Engineer: The target is a lipid/polyisoprenoid-binding YceI-like domain-containing protein from Bacteroidota: MKLRNTVLAALVALGSFAFAGKGVDYKVVKNQSKVTWKGTKVTGEHTGAISIADGKLKSDGKNILSGQFDIDMPSITVTDITDPKSNGDLVGHLKSDDFFSTAKYPKSTLVITKVKPAGKGKYLVTGDLTIKGIKNQVEFPATVVHAGNQIKANANIKVDRTKYDIKYGSGSFFDNLGDKAISNEFELNVNLVAQK

The starting design is a 78-residue minibinder: QSRAELERLARLLRRRIKEIQQLIRRLFKEKDEIKQGPGGNSKKAKRRRARKREQIEEYYRQLAEAMRRLREVEKALQ

Predicted complex (target, then binder):
């Protein structure tokens, strides 16, 4: 049995048998795709957006077989704060070493490792998420529609920031925070369009 | 859904949100009191504080969901 004699012996991570169905490559259409983030404090929440820098996935027309997505961390914005100074302060803070350290770690990546059917067009997705150079597994629900030469997907991903050494305002690491405490978990809502 | 039903749901969600906020604040206070009290750095106290942190995170999840639902109801009322 020949696993591709060549190259990418390293690419085991391809989940070797995921390709049994001879999938087709789809590339993310960046201007039709959106990632929003939400963080929660006891007094409320903040929201914003992050851009996908690049992404691809493979599908056999029915199932997603694999995927990899690069996230442009410096692109992070705040969308719910209208005062420009306050908006800029939060954006600057999110980019700082207190949060994402985006100058040092300008890219986050998600590599899909497993896709399990969970109903009509619904899936439970497992992937390796790397933020600040730290990799952790995540599992999240997604909906996926194949439409002509496109795939359209929505996913809601809950991420424990403390697993990525993002500890600012965490009640797990600091006491006496009061209302300044920030939930360890932030949410990402992904609306993705990819095209073959 | 009728306007009256949506308005009632909004009031219920606002009340639930306030209740969750109060629970989170109380849990943080209790967690801090364990640290500041006798034996606050003991293994037992650290475990008690860890359990309260887990409860707080669960209530944060409930808070976020309730806020999301409230925004949906308020949008429908516009």
């Amino acid at each position: 049995m020949k696993l591709r004699n060549t190259v990418l012996a390293a690419l085991v991570a391809l989940g070797s048998f995921a390709f049994a169905g001879k999938g087709v490559d789809y590339k993310v259409v960046k201007n039709q795709s959106k990632v929003t983030w939400k963080g929660t404090k006891v007094t409320g929440e903040h929201t914003g957006a992050i851009s996908i820098a690049d992404g691809k996935l493979k599908s056999d027309g029915k199932n997603i077989l694999s995927g990899q997505f690069d996230i442009d961390m410096p692109s992070i914005t705040v969308t719910d704060i209208t005062d420009p100074k306050s908006n800029g302060d939060l954006v600057g803070h999110l980019k700082s070493d207190d949060f994402f350290s985006t100058a040092k770690y300008p890219k986050s990546t998600l590599v899909i490792t497993k896709v399990k059917p969970a109903g009509k067009g619904k899936y439970l997705v497992t992937g390796d998420l790397t933020i600040k150079g730290i990799k952790n597994q995540v599992e999240f629900p997604a909906t996926v529609v194949h439409a002509g030469n496109q795939i359209k997907a929505n996913a809601n991903i809950k991420v424990d920031r403390t697993k990525y050494d993002i500890k600012y305002g965490s009640g797990s690491f600091f006491d006496n925070l009061g209302d300044k405490a920030i939930s360890n978990e932030f949410e990402l809502n992904v609306n993705l369009v990819a095209q073959k | 859904q009728s306007r009256a039903e949506l308005e009632r749901l909004a009031r219920l969600l606002r009340r639930r949100i306030k209740e969750i906020q109060q629970l989170i604040r109380r849990l943080f206070k209790e967690k801090d009191e364990i640290k500041q009290g006798p034996g606050g750095n003991s293994k037992k106290a650290k475990r008690r504080r860890a359990r309260k942190r887990e409860q707080i995170e669960e209530y944060y999840r409930q808070l976020a969901e309730a806020m999301r639902r409230l925004r949906e109801v308020e949008k429908a009322l516009q």

Where does it sit?

Analyst: Two binder helices meet the target's strands and loops. Helix 1 faces target loop residues, including V42, G171, D175, D179 and A181. Helix 2 lies along target K38 to E45 and S183 to E185. Every structure and binding effect here, however plausible, is computed rather than measured.

Engineer: Call the best design so far the template. Would Q21K/K31G/R71G count as affinity-maturing?

Analyst: No, predicted affinity erodes sharply. In the template, binder Q21 hydrogen-bonds to the backbone of target V42, while binder K31 and R71 form salt bridges with target D175 and E45. Glycine cannot keep those bridges and may destabilize the helices, but the variant has no reliable pose to show which change matters.

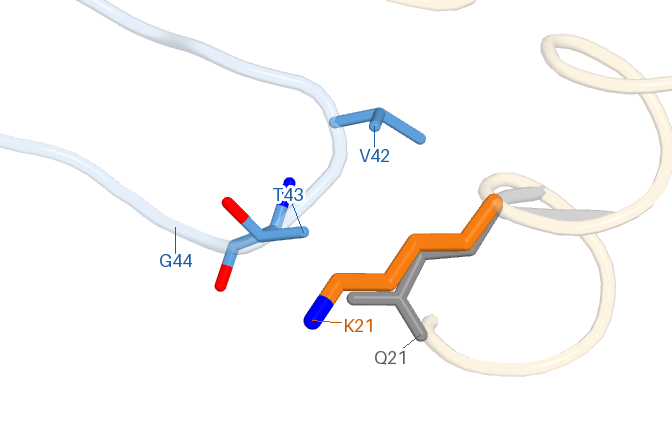
Q21K overlaid on the earlier pose, with the old side chain gray, the new one orange, and target V42, T43 and G44 blue. Only one of the repeated predictions is pictured each time, with dashes for its possible hydrogen bonds; only those that persist from model to model count as bonds in the text.

Engineer: Is binding preserved with Q36K?

Analyst: Yes, essentially preserved in the prediction. This helix 1 position only grazes target N176, as glutamine or lysine. The template stays.

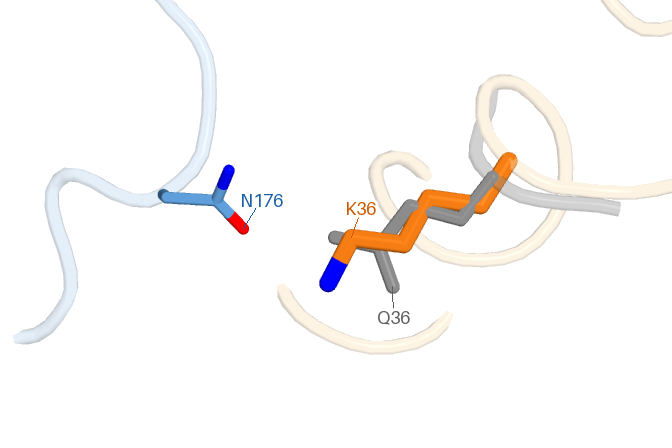
Q36K beside target N176.

Engineer: Would Y60Q be expected to bind less well than the template?

Analyst: Yes, far weaker binding is predicted. Binder Y60, on helix 2, rests against target K41 and S183, whereas the variant cannot be placed with confidence. Glutamine probably cannot replace the ring's broad packing surface.

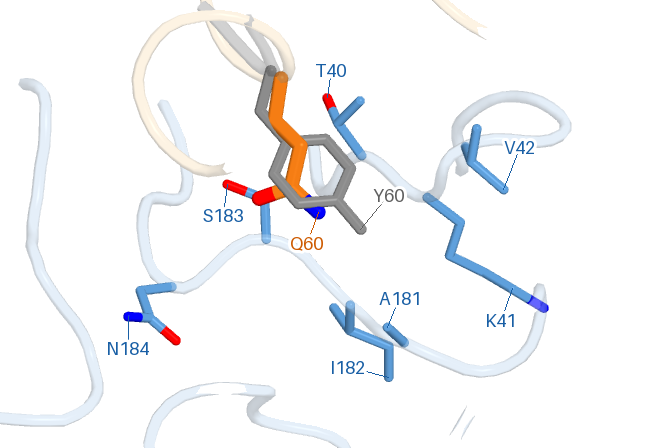
Y60Q overlaid on the earlier pose, near target K41, V42 and S183.

Engineer: Would E57Q/Y60F/A64S mature affinity?

Analyst: Yes, predicted affinity improves, and this becomes the template. Binder F60 keeps tyrosine's contacts and adds target V42, A181 and I182, perhaps because the ring settles better without its hydroxyl. Binder Q57 retains the hydrogen bonds to target S183 and the N184 backbone, and binder S64 gains one to target K38, which alanine hardly reached. Binder L63 also picks up target T40, though Q21 and I24 stop packing against target V42. No single change can take the credit.

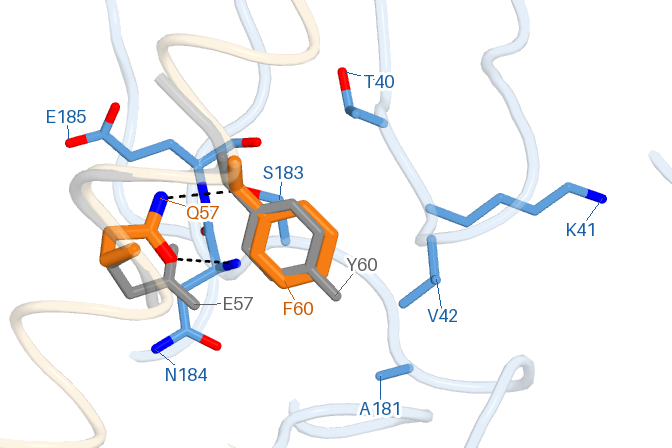
Y60F and E57Q with target K41, V42, A181, S183 and N184.

Engineer: Does binding hold up with F60W/L63M/S64V?

Analyst: No, it is predicted to fall steeply, with no dependable pose. Valine cannot make serine's hydrogen bond to target K38. Tryptophan may crowd the space binder F60 fills, and methionine may disturb the packing of binder L63 against target T40 and V42.

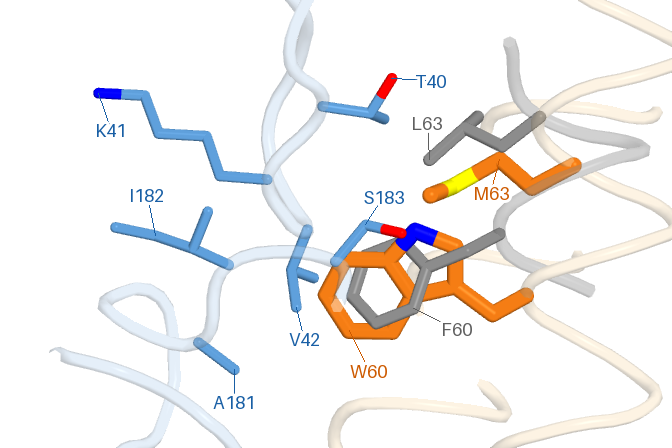
F60W and L63M with target T40, K41, V42 and I182.

Engineer: Is E33A/R53H/R68E predicted to bind less well than the template?

Analyst: No, better binding is expected, and all three changes carry forward. On helix 2, H53 keeps arginine's packing against target S172, adds a hydrogen bond to it and reaches target G171. Binder R68 only brushed the like-charged target K38, whereas E68 forms a salt bridge with it. Binder position 33 has no lasting contact either way. Both new interactions plausibly help, but neither is isolated.

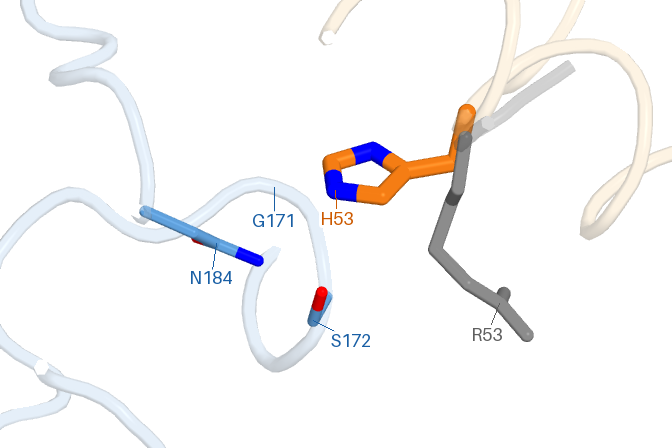
R53H with target G171, S172 and N184.

Engineer: Is E19Q an affinity-maturing change?

Analyst: No, modelled affinity stays flat. Neither side chain at this helix 1 position holds a target contact. Binder F60 gains packing against target T40, to no evident benefit, so E19 stays.

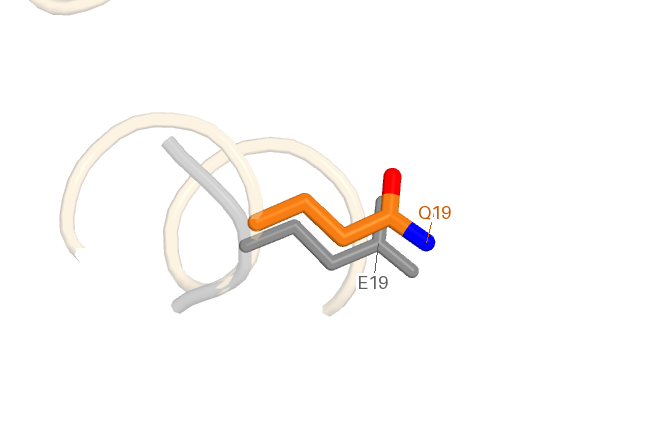
E19Q, with no target residue close enough to draw.

Engineer: Is binding preserved in R25L/D32S/F60H?

Analyst: No, predicted binding is greatly reduced, and the pose is uncertain. Leucine cannot keep binder R25's salt bridge to target D179, and histidine puts a more polar ring where F60 packs. Binder D32 hydrogen-bonds to the target N176 backbone but sits near the like-charged D175; any relief serine brings appears insufficient.

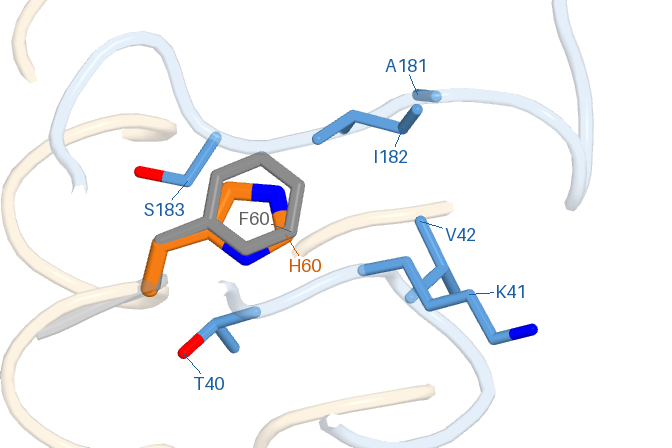
F60H overlaid on the earlier pose, near target V42, A181 and I182.

Engineer: Would I24H/R25I/F28L be expected to bind less well?

Analyst: Yes, much weaker binding is expected. In the template's helix 1, I24 skims target V42, R25 contacts target V42 and D179, and F28 lies against target G171 and A181. The variant has no trustworthy pose. Losing the D179 salt bridge is one possible cause, but the changes cannot be separated here.

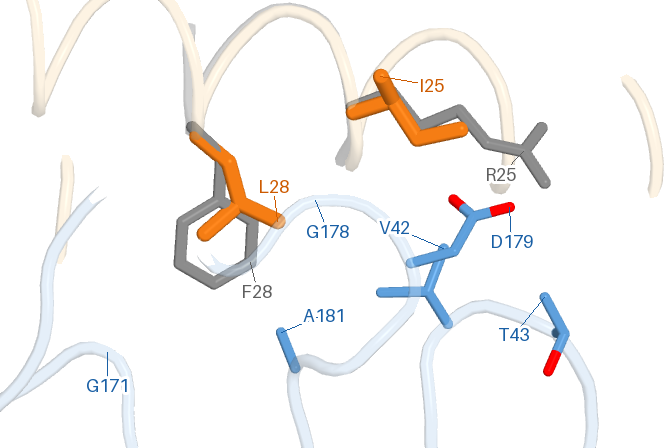
F28L and R25I overlaid on the earlier pose, near target V42, G171, D179 and A181.

Engineer: Would K35H/R61K/L63R mature affinity?

Analyst: No, computed affinity erodes badly. Binder H35 trades a salt bridge with target D175 for a hydrogen bond and packing, and K61 loses arginine's bridge to target E185. Binder R63 hydrogen-bonds to the backbone of target K41, V42 and G44, replacing leucine's packing against T40 and V42. The pose shifts, and binder Q21, R25 and F28 lose contacts, which the new hydrogen bonds apparently cannot offset.

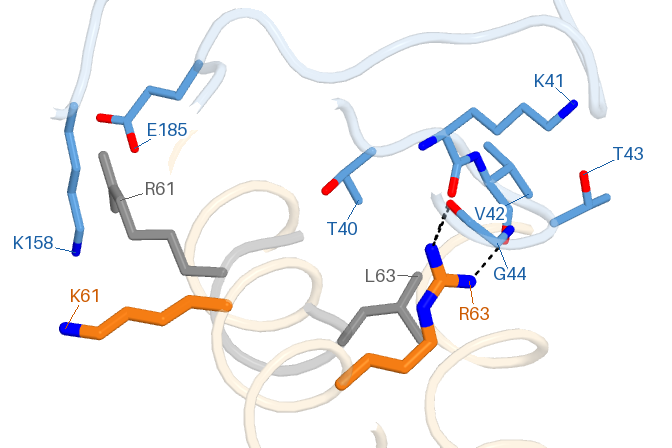
L63R and R61K with target K41, V42, G44 and E185.

Engineer: Does Q57M preserve binding?

Analyst: Yes, predicted binding is about the same. Methionine gives up the hydrogen bond to target S183 but lies along S183, N184 and E185, seemingly an even trade. The template keeps Q57.

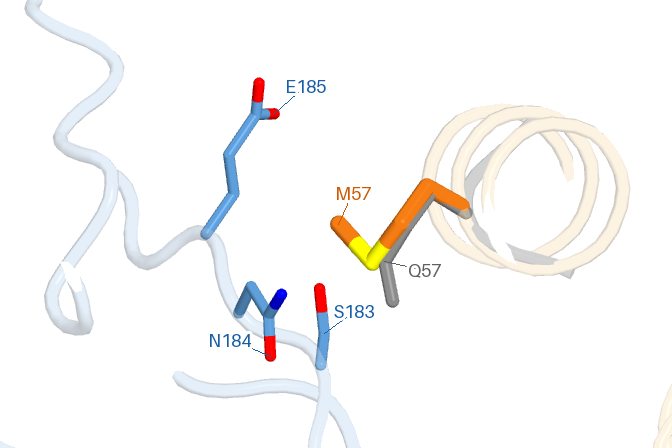
Q57M with target S183, N184 and E185.

Engineer: Would R25A/F60R/E68M be expected to bind less well?

Analyst: Yes, far weaker binding is predicted, and no convincing pose emerges. The changes remove the salt-bridge partners of target D179 and K38 and put a charge where binder F60 meets nonpolar groups. Any of these could contribute.

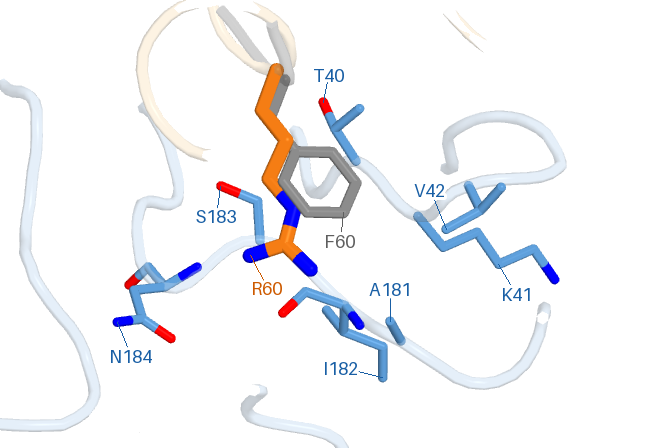
F60R overlaid on the earlier pose, near target K41, V42 and I182.

Engineer: Would F28L alone be affinity-maturing?

Analyst: Yes, it matures predicted affinity and joins the template. Leucine keeps the contact with target A181 but releases G171. Binder K31 now packs against target G171 and hydrogen-bonds to the F174 backbone, and binder D32 packs against target D175, although H53 loses its hydrogen bond to target S172. The smaller side chain may let helix 1 settle against this loop. It also suggests that I24H/R25I/F28L suffers from its other changes, or from the combination.

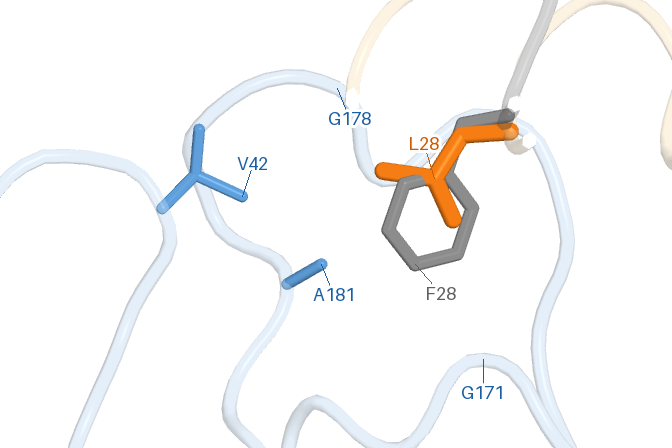
F28L with target V42, G171, G178 and A181.

Engineer: Is binding retained with R25M/F60M/S64A?

Analyst: No, it drops heavily in the prediction, leaving no reliable pose. The new side chains cannot supply the salt bridge to target D179 or the hydrogen bond to target K38, and flexible methionine may be a poor substitute for binder F60's flat ring.

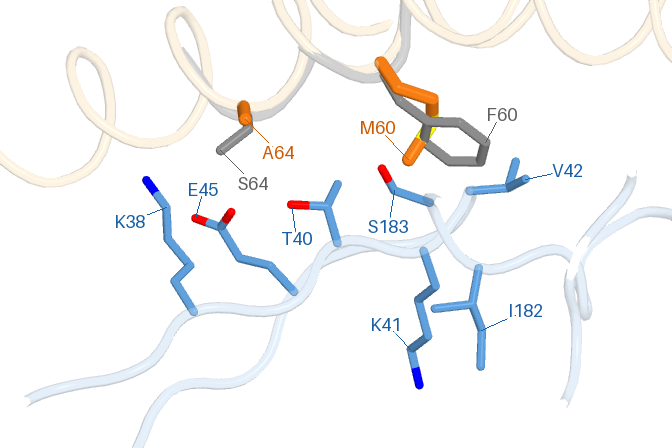
F60M and S64A overlaid on the earlier pose, near target K38, T40, V42 and I182.

Engineer: Is F60L expected to bind less well than the template?

Analyst: Yes, much weaker binding is predicted. Leucine still touches target K41 and S183 but loses T40, V42, A181 and I182. Gains elsewhere, such as binder I24 against target V42, do not compensate. Hydrophobicity alone seems insufficient without the ring's size and shape.

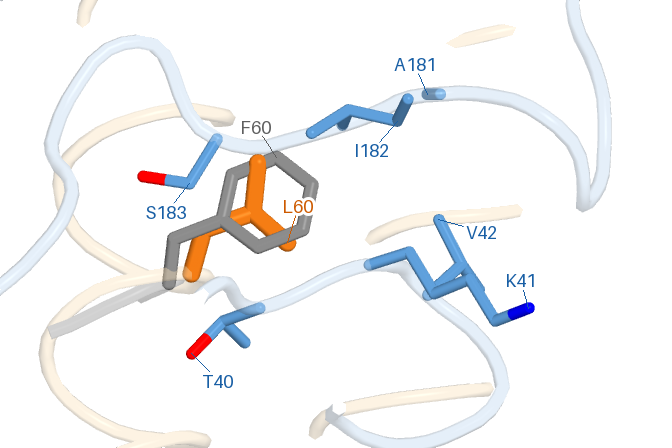
F60L with target T40, K41, V42, A181, I182 and S183.

Engineer: Would M67L count as affinity-maturing?

Analyst: No, computed affinity stays level. Leucine on helix 2 covers target G44 and E45 as methionine does, so the template keeps M67.

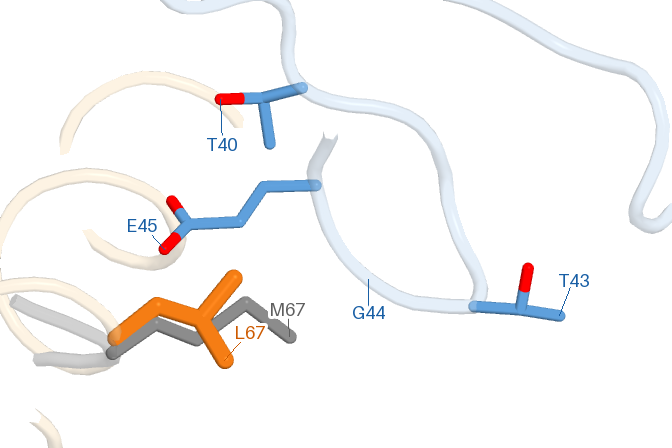
M67L with target T40, T43, G44 and E45.

Engineer: Is binding preserved in K18E/E58A/M67L?

Analyst: No, predicted binding is far weaker, in a different pose. Binder L67 meets target N156 instead of G44 and E45. Binder K18 had no steady contact, but E18 lies near the like-charged target E185, while binder position 58 stays unengaged. Since M67L alone is neutral, the charge changes are the likelier cause, though the template's contacts do not explain why.

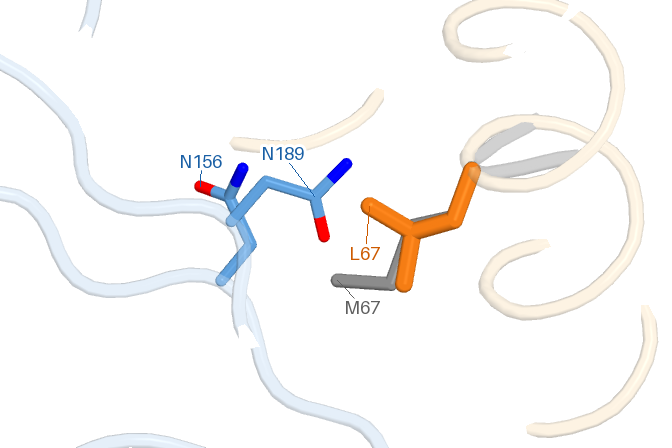
M67L with the old binder overlaid on the new pose, near target N156 and N189.

Engineer: Which design is best overall?

Analyst: The one carrying F28L/E33A/R53H/E57Q/Y60F/A64S/R68E, with a confidently modelled interface and far better predicted binding than the start: QSRAELERLARLLRRRIKEIQQLIRRLLKEKDAIKQGPGGNSKKAKRRRARKHEQIQEYFRQLSEAMERLREVEKALQ

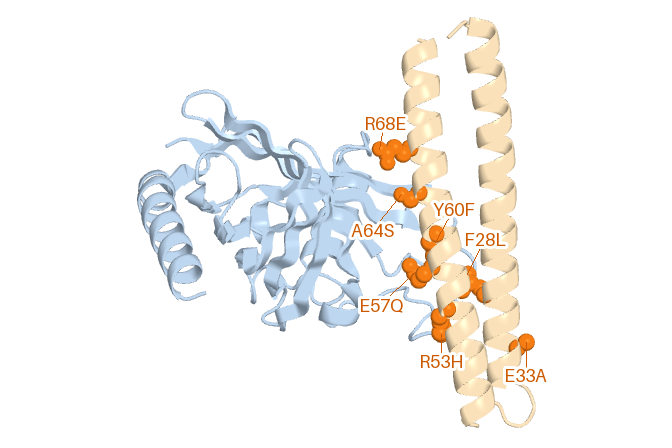
The whole final complex, with the target pale blue, the binder pale orange and side chains that differ from the start as orange spheres.

Engineer: What does this target want from a binder?

Analyst: The predictions favor phenylalanine at binder position 60, between target T40 to V42 and A181 to S183, with leucine at 63 beside it and leucine at 28 against target A181. Around that core, they favor complementary charges: binder R25, K31, R61, E68 and R71 pair with target D179, D175, E185, K38 and E45, respectively. Binder Q21, H53, Q57 and S64 add hydrogen bonds, although the individual worth of most of these polar contacts is unresolved. Position 57 also accepts methionine, and 67 accepts leucine.

The predictions disfavor glutamine or leucine at 60. Less certainly, because the changes come in groups, they also disfavor tryptophan, histidine, arginine or methionine there, arginine at 63, and removing the salt bridges around the core.